The target is 50S ribosomal protein L5 from Archaea.

Target sequence: MANPMQDIYLDKVVINMGLGSSEDKQEAAKALIKKLTGRTAAHTESRKRFPAFGIKKGQIIGVVATLRGEEAHDFLARAIEAAEGKINRKGLANNSVNFGIKEYIYFSGIKYDPKIGMLGLNVNAFFARKGFRVEHRKIKTSKTGKEHKTVTKDELASYLEKNFKVKVVESEA

Starting minibinder sequence: SVEEAIEELANGGGSFSQAEFVMALIAEAKDPEEVYDQLEEVAERAKEMSPEAQQQALNLIVLANTLVDESQ

Every structure and effect on binding described here is a computed prediction rather than a measurement.

In the first trial, the N59Q form of the binder is predicted to grip the target less tightly than the starting design. Binder N59, in helix 4, hydrogen bonds to the backbone of target G18. The longer glutamine keeps that bond and also rests against G18, so the contacts do not explain the loss. The starting design remains the parent sequence, the best so far and the basis for the next trial.

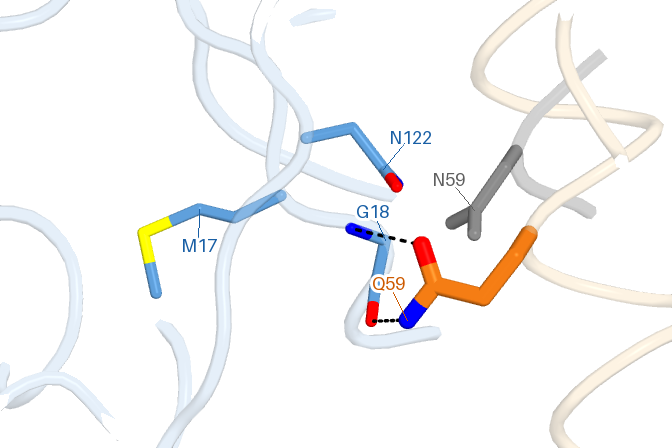
N59Q beside target M17, G18 and N122, with the old side chain gray, the new one orange and target residues blue. These views use one predicted model apiece and draw its polar contacts as dashes; a bond that most other predictions lack is treated as absent in the text.

Relative to the parent sequence, Q18N and T66V make the predicted interaction stronger. In helix 4, valine replaces threonine's hydroxyl with a methyl group and touches target V64 as well as V14, a plausible match for this nonpolar patch. In helix 2, binder N18 grazes target N98, where glutamine had no lasting contact. Either substitution could be responsible, and both are carried forward.

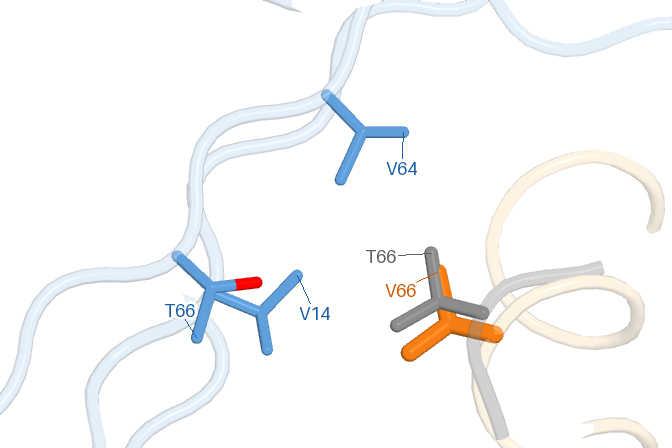
Binder T66V with target V14, V64 and T66.

Next come S15H and S17N, and the result is predicted to be a tighter binder than the parent sequence. Both lie in the loop before helix 2. Histidine keeps the backbone hydrogen bond with target G91 and adds packing against N88. Asparagine gives up serine's bonds to target K90 and N98, but bonds to the G91 backbone and reaches A93. The larger side chains may seat this loop more snugly, and both are kept.

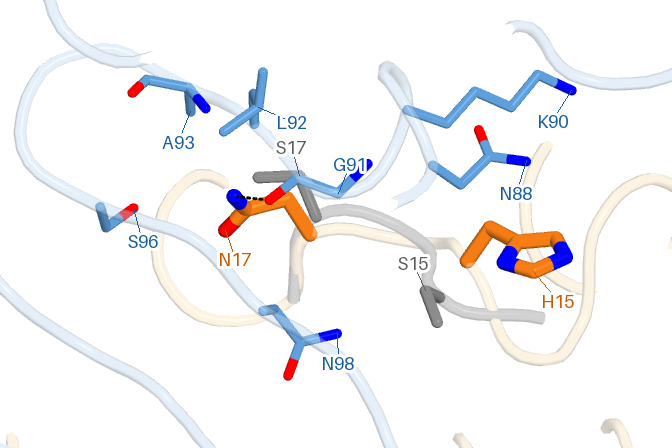
S17N and S15H among target N88, K90, G91, A93 and N98.

In this binder, Y36R and L58Y reduce predicted binding. Arginine in helix 3 still lies against target R47 and K48, but puts a positive charge close to R47, which is probably repulsive. Tyrosine in helix 4 leaves target L19 and reaches F53, I55 and I61, bonding to the I61 backbone. Those added contacts do not rescue the pair, which is discarded.

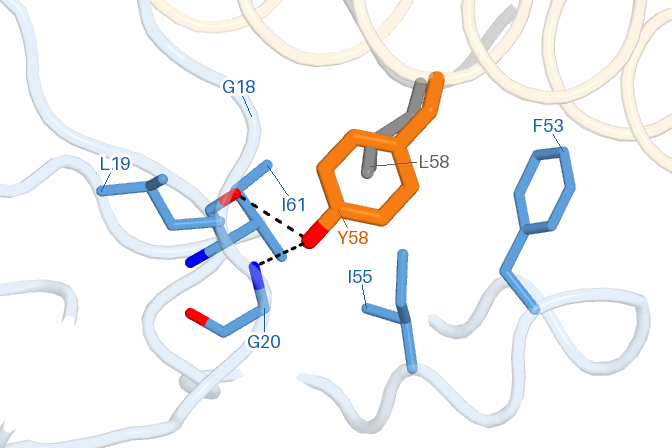
L58Y with target G18, L19, G20, F53, I55 and I61.

With N17L, N18F and I61E present, the binder's hold is expected to loosen greatly. Binder I61, in helix 4, lies against target F50 and F53. Glutamate finds hydrogen bonds to target S46 and the R47 backbone, but loses F53 and brings a charge to a nonpolar surface. Meanwhile, the hydrophobic replacements at binder positions 17 and 18 forfeit hydrogen bonds to target G91 and N124. Each could be a chemical mismatch, and none is kept.

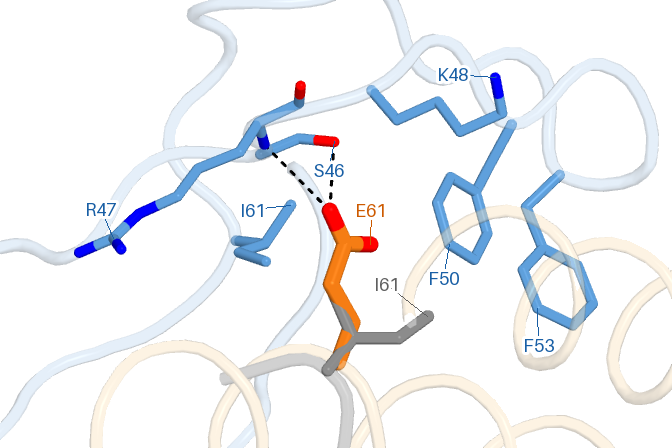
Binder I61E with target S46, R47, F50, F53 and I61.

The binder next receives H15T, N65E and V66F, and the predicted outcome is a decline. Threonine only skims target N88 and G91, which histidine held. In helix 4, glutamate gains a salt bridge to target R47 but loses asparagine's hydrogen bonds to T44 and the E45 backbone, while phenylalanine extends to target K12. The lost bonds may outweigh these gains, and the parent sequence stays.

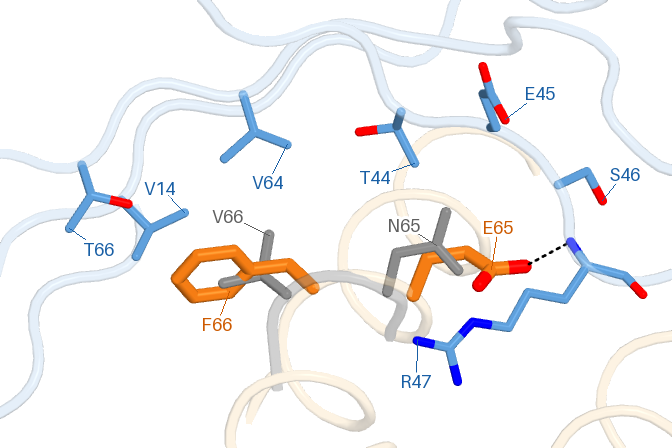
N65E and V66F with target V14, T44, E45, R47 and V64.

The form carrying L63N and V66P is predicted to grip the target about as tightly as the parent sequence. In helix 4, asparagine exchanges leucine's packing against target N124 for hydrogen bonds to N16 and N124. Proline, which usually strains a helix, keeps target V14 but loses V64. The binder also shifts, and its N17 lets go of target G91. Gains and losses may cancel, and neither substitution is adopted.

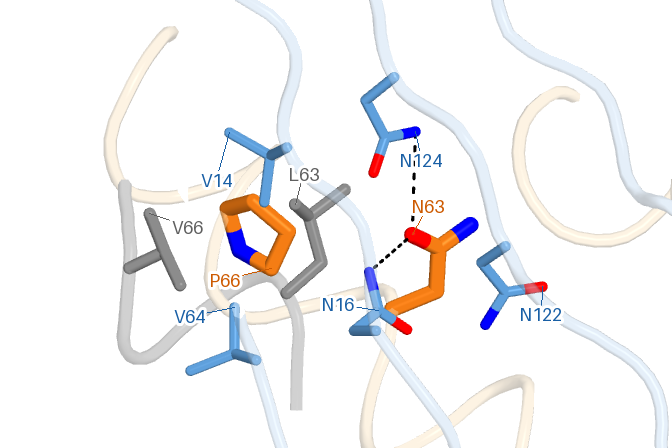
L63N and V66P with target V14, N16, V64, N122 and N124.

Relative to the parent sequence, H15S, N17S and Y36L make the modelled interaction weaker. Restoring the two serines removes their positions' hydrogen bonds to target G91, and the binder moves, with its A19 leaving target F126. Leucine still touches target R47 and K48. This fits the earlier benefit of binder H15 and N17, although Y36L may share the blame. All three are dropped.

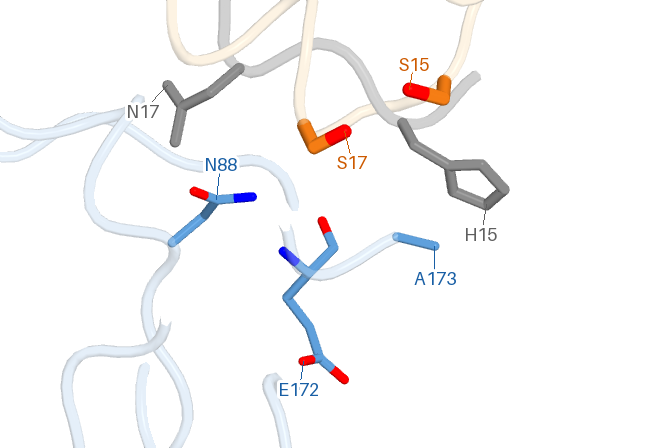
N17S and H15S near target N88, E172 and A173, with the old binder laid onto the new pose.

The following trial evaluates L39F, V62I and L63I, and predicts a far looser binder. In helix 3, phenylalanine only brushes target F50, against which leucine sat. In helix 4, binder I62 loses target T44 and G62 while gaining G18, and binder I63 moves from target N124 to N122. The whole binder shifts. Since all three remain hydrophobic, shape seems to matter at one or more of these sites. The parent sequence is retained.

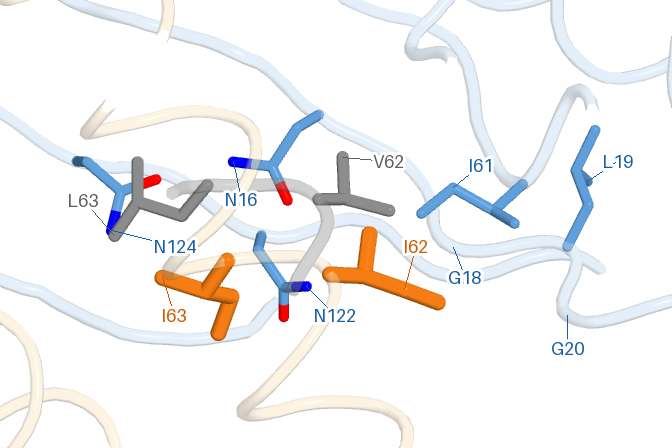
V62I and L63I with target N16, G18, I61, N122 and N124.

Together, A19V, I61L and E70G reduce computed binding. Glycine removes binder E70's salt bridges to target K12 and R68 and may also fray the end of helix 4. Valine in helix 2 meets target N98 instead of F126, whereas leucine preserves the contacts with target F50 and F53. The lost charge pairing is a plausible cause, though it is not isolated, and none of the three is kept.

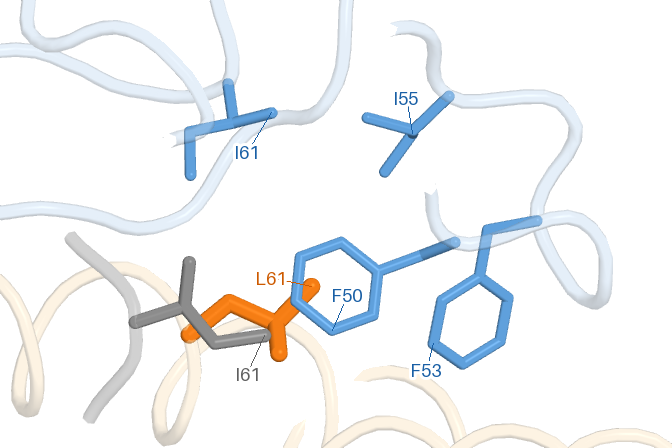
Binder I61L with target F50, F53, I55 and I61.

Once H15N, F16I and N18Q are in place, the binder's hold is predicted to loosen. Binder positions 15 and 16 lose their backbone hydrogen bonds to target G91 and N98, respectively. Glutamine at position 18 hovers near target N124 without the bond that asparagine makes in the parent sequence. This stretch appears to disengage as a unit, and the substitutions are set aside.

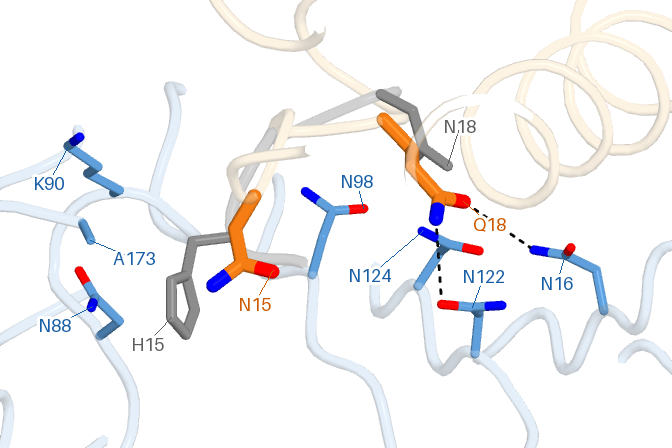
N18Q and H15N with target N16, N88, K90, N98, N122 and N124.

Y36T and V66I are then introduced, and the predicted outcome is a large decline. The short threonine keeps target K48 but no longer reaches R47. Isoleucine keeps target V64 but trades V14 for N16, and neighbouring binder N65 loses its hydrogen bond to target T44. Too little bulk at one site and too much at the other could both contribute. The parent sequence stands.

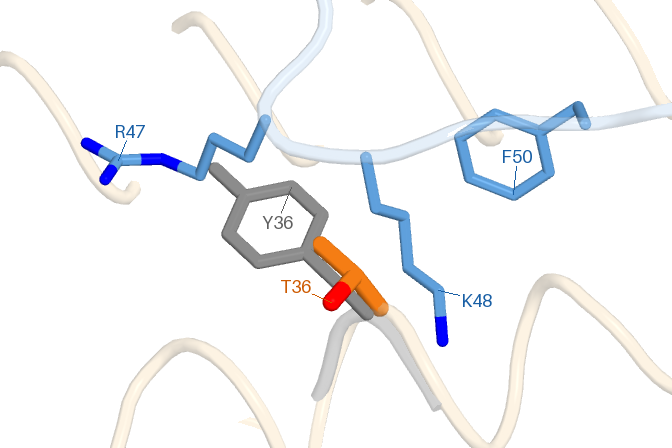
Y36T with target R47, K48 and F50.

The E8Y and N65Y form is expected to grip the target less tightly. In helix 1, binder E8 has only a glancing contact with target K90, which tyrosine loses. Binder Y65 lies along target T44, S46 and R47 and bonds to the R47 backbone, but gives up the bonds to T44 and E45. Glutamate lost the same bonds earlier, suggesting that the compact asparagine suits this site, although neither replacement is tested alone. The pair is not retained.

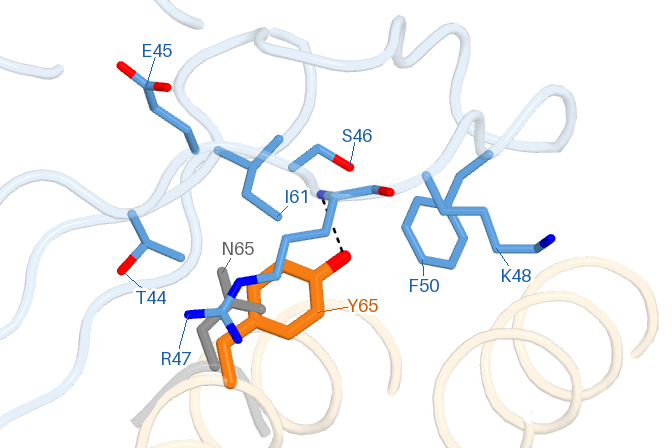
N65Y with target T44, E45, S46 and R47.

Relative to the parent sequence, Y36T alone makes the predicted interaction weaker. Contact with target R47 disappears again, as does the bond between binder N65 and target T44. Tyrosine's broad ring probably gives the arginine a surface that threonine cannot supply. The decline is smaller than with V66I included, implying that isoleucine added a penalty in that pair. Binder Y36 stays.

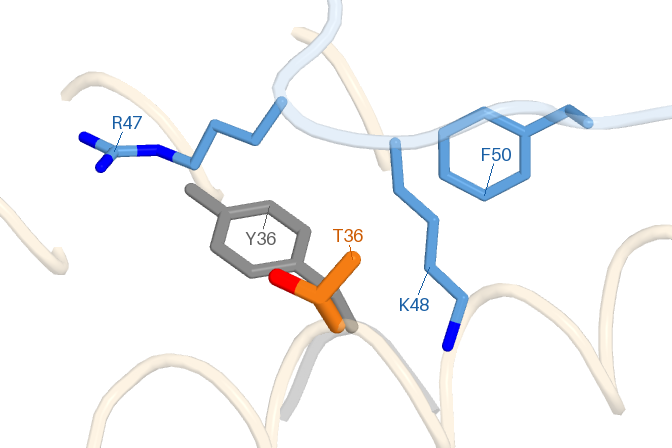
Y36T as a single substitution, beside target R47, K48 and F50.

N59Q is now evaluated on the current parent sequence, and the result is predicted to bind about as tightly. Glutamine keeps touching target N122 but loses the bond to the G18 backbone. Elsewhere, binder N18 gains hydrogen bonds to target N98, which may compensate. The contrast with the first trial suggests that a substitution's effect depends on the surrounding sequence. Asparagine is retained.

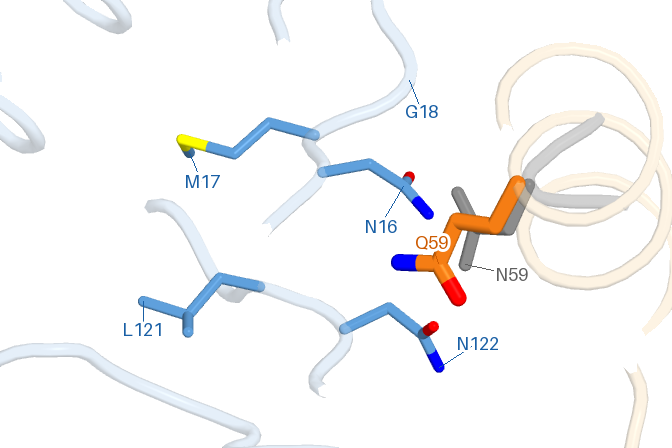
N59Q with target N16, M17, G18, L121 and N122.

In this binder, K30E boosts predicted binding. Neither side chain at this loop position makes a lasting target contact, so direct contacts offer no explanation. A more negative binder may suit a site rich in lysine and arginine. Binder H15 gains contact with target K90 and binder N18 bonds to target N98, but the same changes accompanied no improvement in the previous trial. K30E joins the parent sequence.

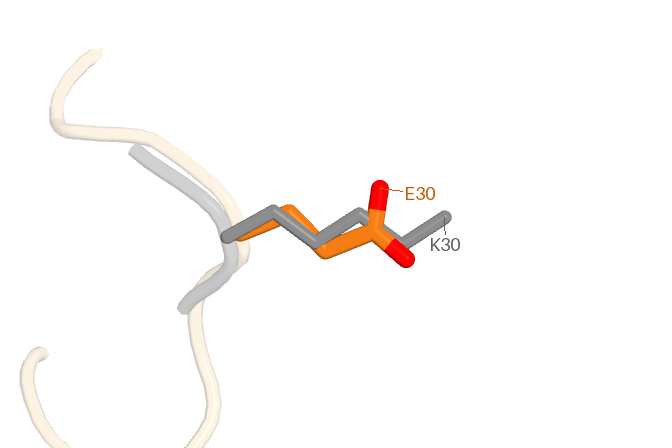
K30E, with no target residue close enough to be drawn.

With Q55D and Q56M present, the modelled hold on the target loosens. In helix 4, binder Q55 hydrogen bonds to the backbone of target G18. Aspartate, which is shorter and lacks a side-chain donor, loses that bond. Methionine gives up a faint contact with target N122, and nearby binder N59 loses its contacts with target N16 and N122. A disrupted polar network is a likely cause, and both glutamines stay.

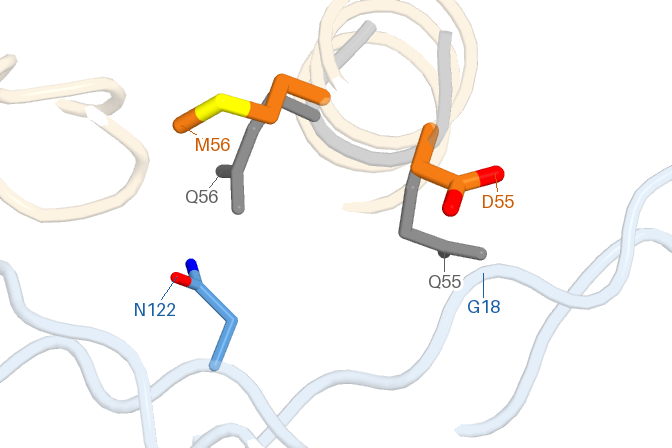
Q55D and Q56M with target G18 and N122.

The binder receives S1G, F16I and L60M, and the predicted outcome is an improvement. Position 1, at the chain's start, and position 60, in helix 4, have no lasting target contact before or after. Isoleucine in the loop skims target K90, G91 and N98, as phenylalanine did. The benefit may be indirect: binder Y36 gains a hydrogen bond to target R47, and binder L58 and L63 reach target L19 and V14, though other contacts lapse. F16I also appeared in a losing combination, and no single substitution can be credited. All three are kept.

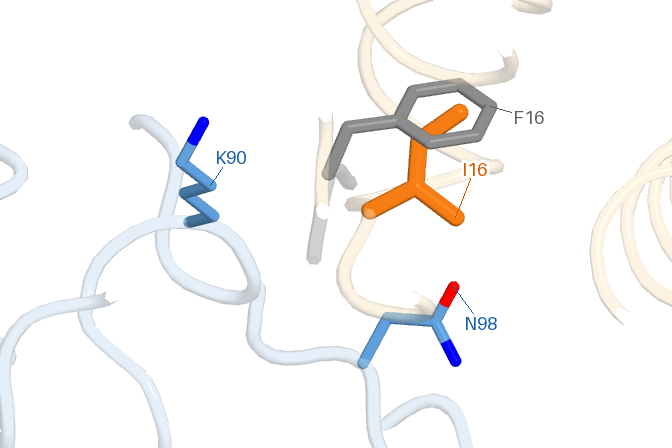
F16I with target K90 and N98.

The best design overall carries S1G, S15H, F16I, S17N, Q18N, K30E, L60M and T66V, and is predicted to bind far better than the starting design, with a confidently modelled interface.

Final sequence: GVEEAIEELANGGGHINNAEFVMALIAEAEDPEEVYDQLEEVAERAKEMSPEAQQQALNMIVLANVLVDESQ

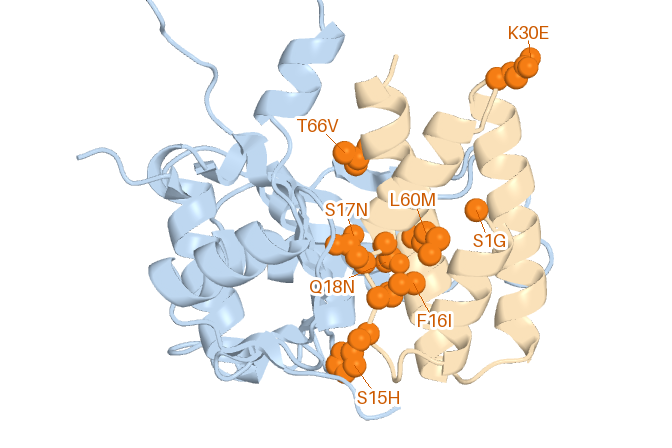
The whole final complex, with the target pale blue, the binder pale orange and the side chains that differ from the start shown as orange spheres.

Against this target, the predictions favor a helix 4 with closely fitted, medium-sized hydrophobic side chains. Binder I61 meets target F50 and F53, binder L58 covers target G18 to G20, and binder V62, L63 and V66 lie on the target's strands. Amides supply the hydrogen bonds around them: binder Q55 and N59 to the backbone of target G18, and binder N65 to that of target E45. A second anchor favors histidine at binder position 15 and asparagines at 17 and 18, facing the target between N88 and N98.

At the edges, the favored design keeps the aromatic binder Y36 against target R47 and pairs acids with the target's bases: binder D37 and E40 with K48, D69 with R47, E70 with K12 and E8 with K90. Glutamate is also preferred to lysine at binder position 30, outside the interface. The clearest thing to avoid is shrinking binder Y36 to threonine. With less certainty, because the substitutions came in groups, the predictions also disfavor a positive charge at binder position 36, an acid at 61, larger or differently branched side chains at 39, 58, 62, 63 and 66, and loss of the polar contacts at 15, 17, 18, 55, 65 and 70.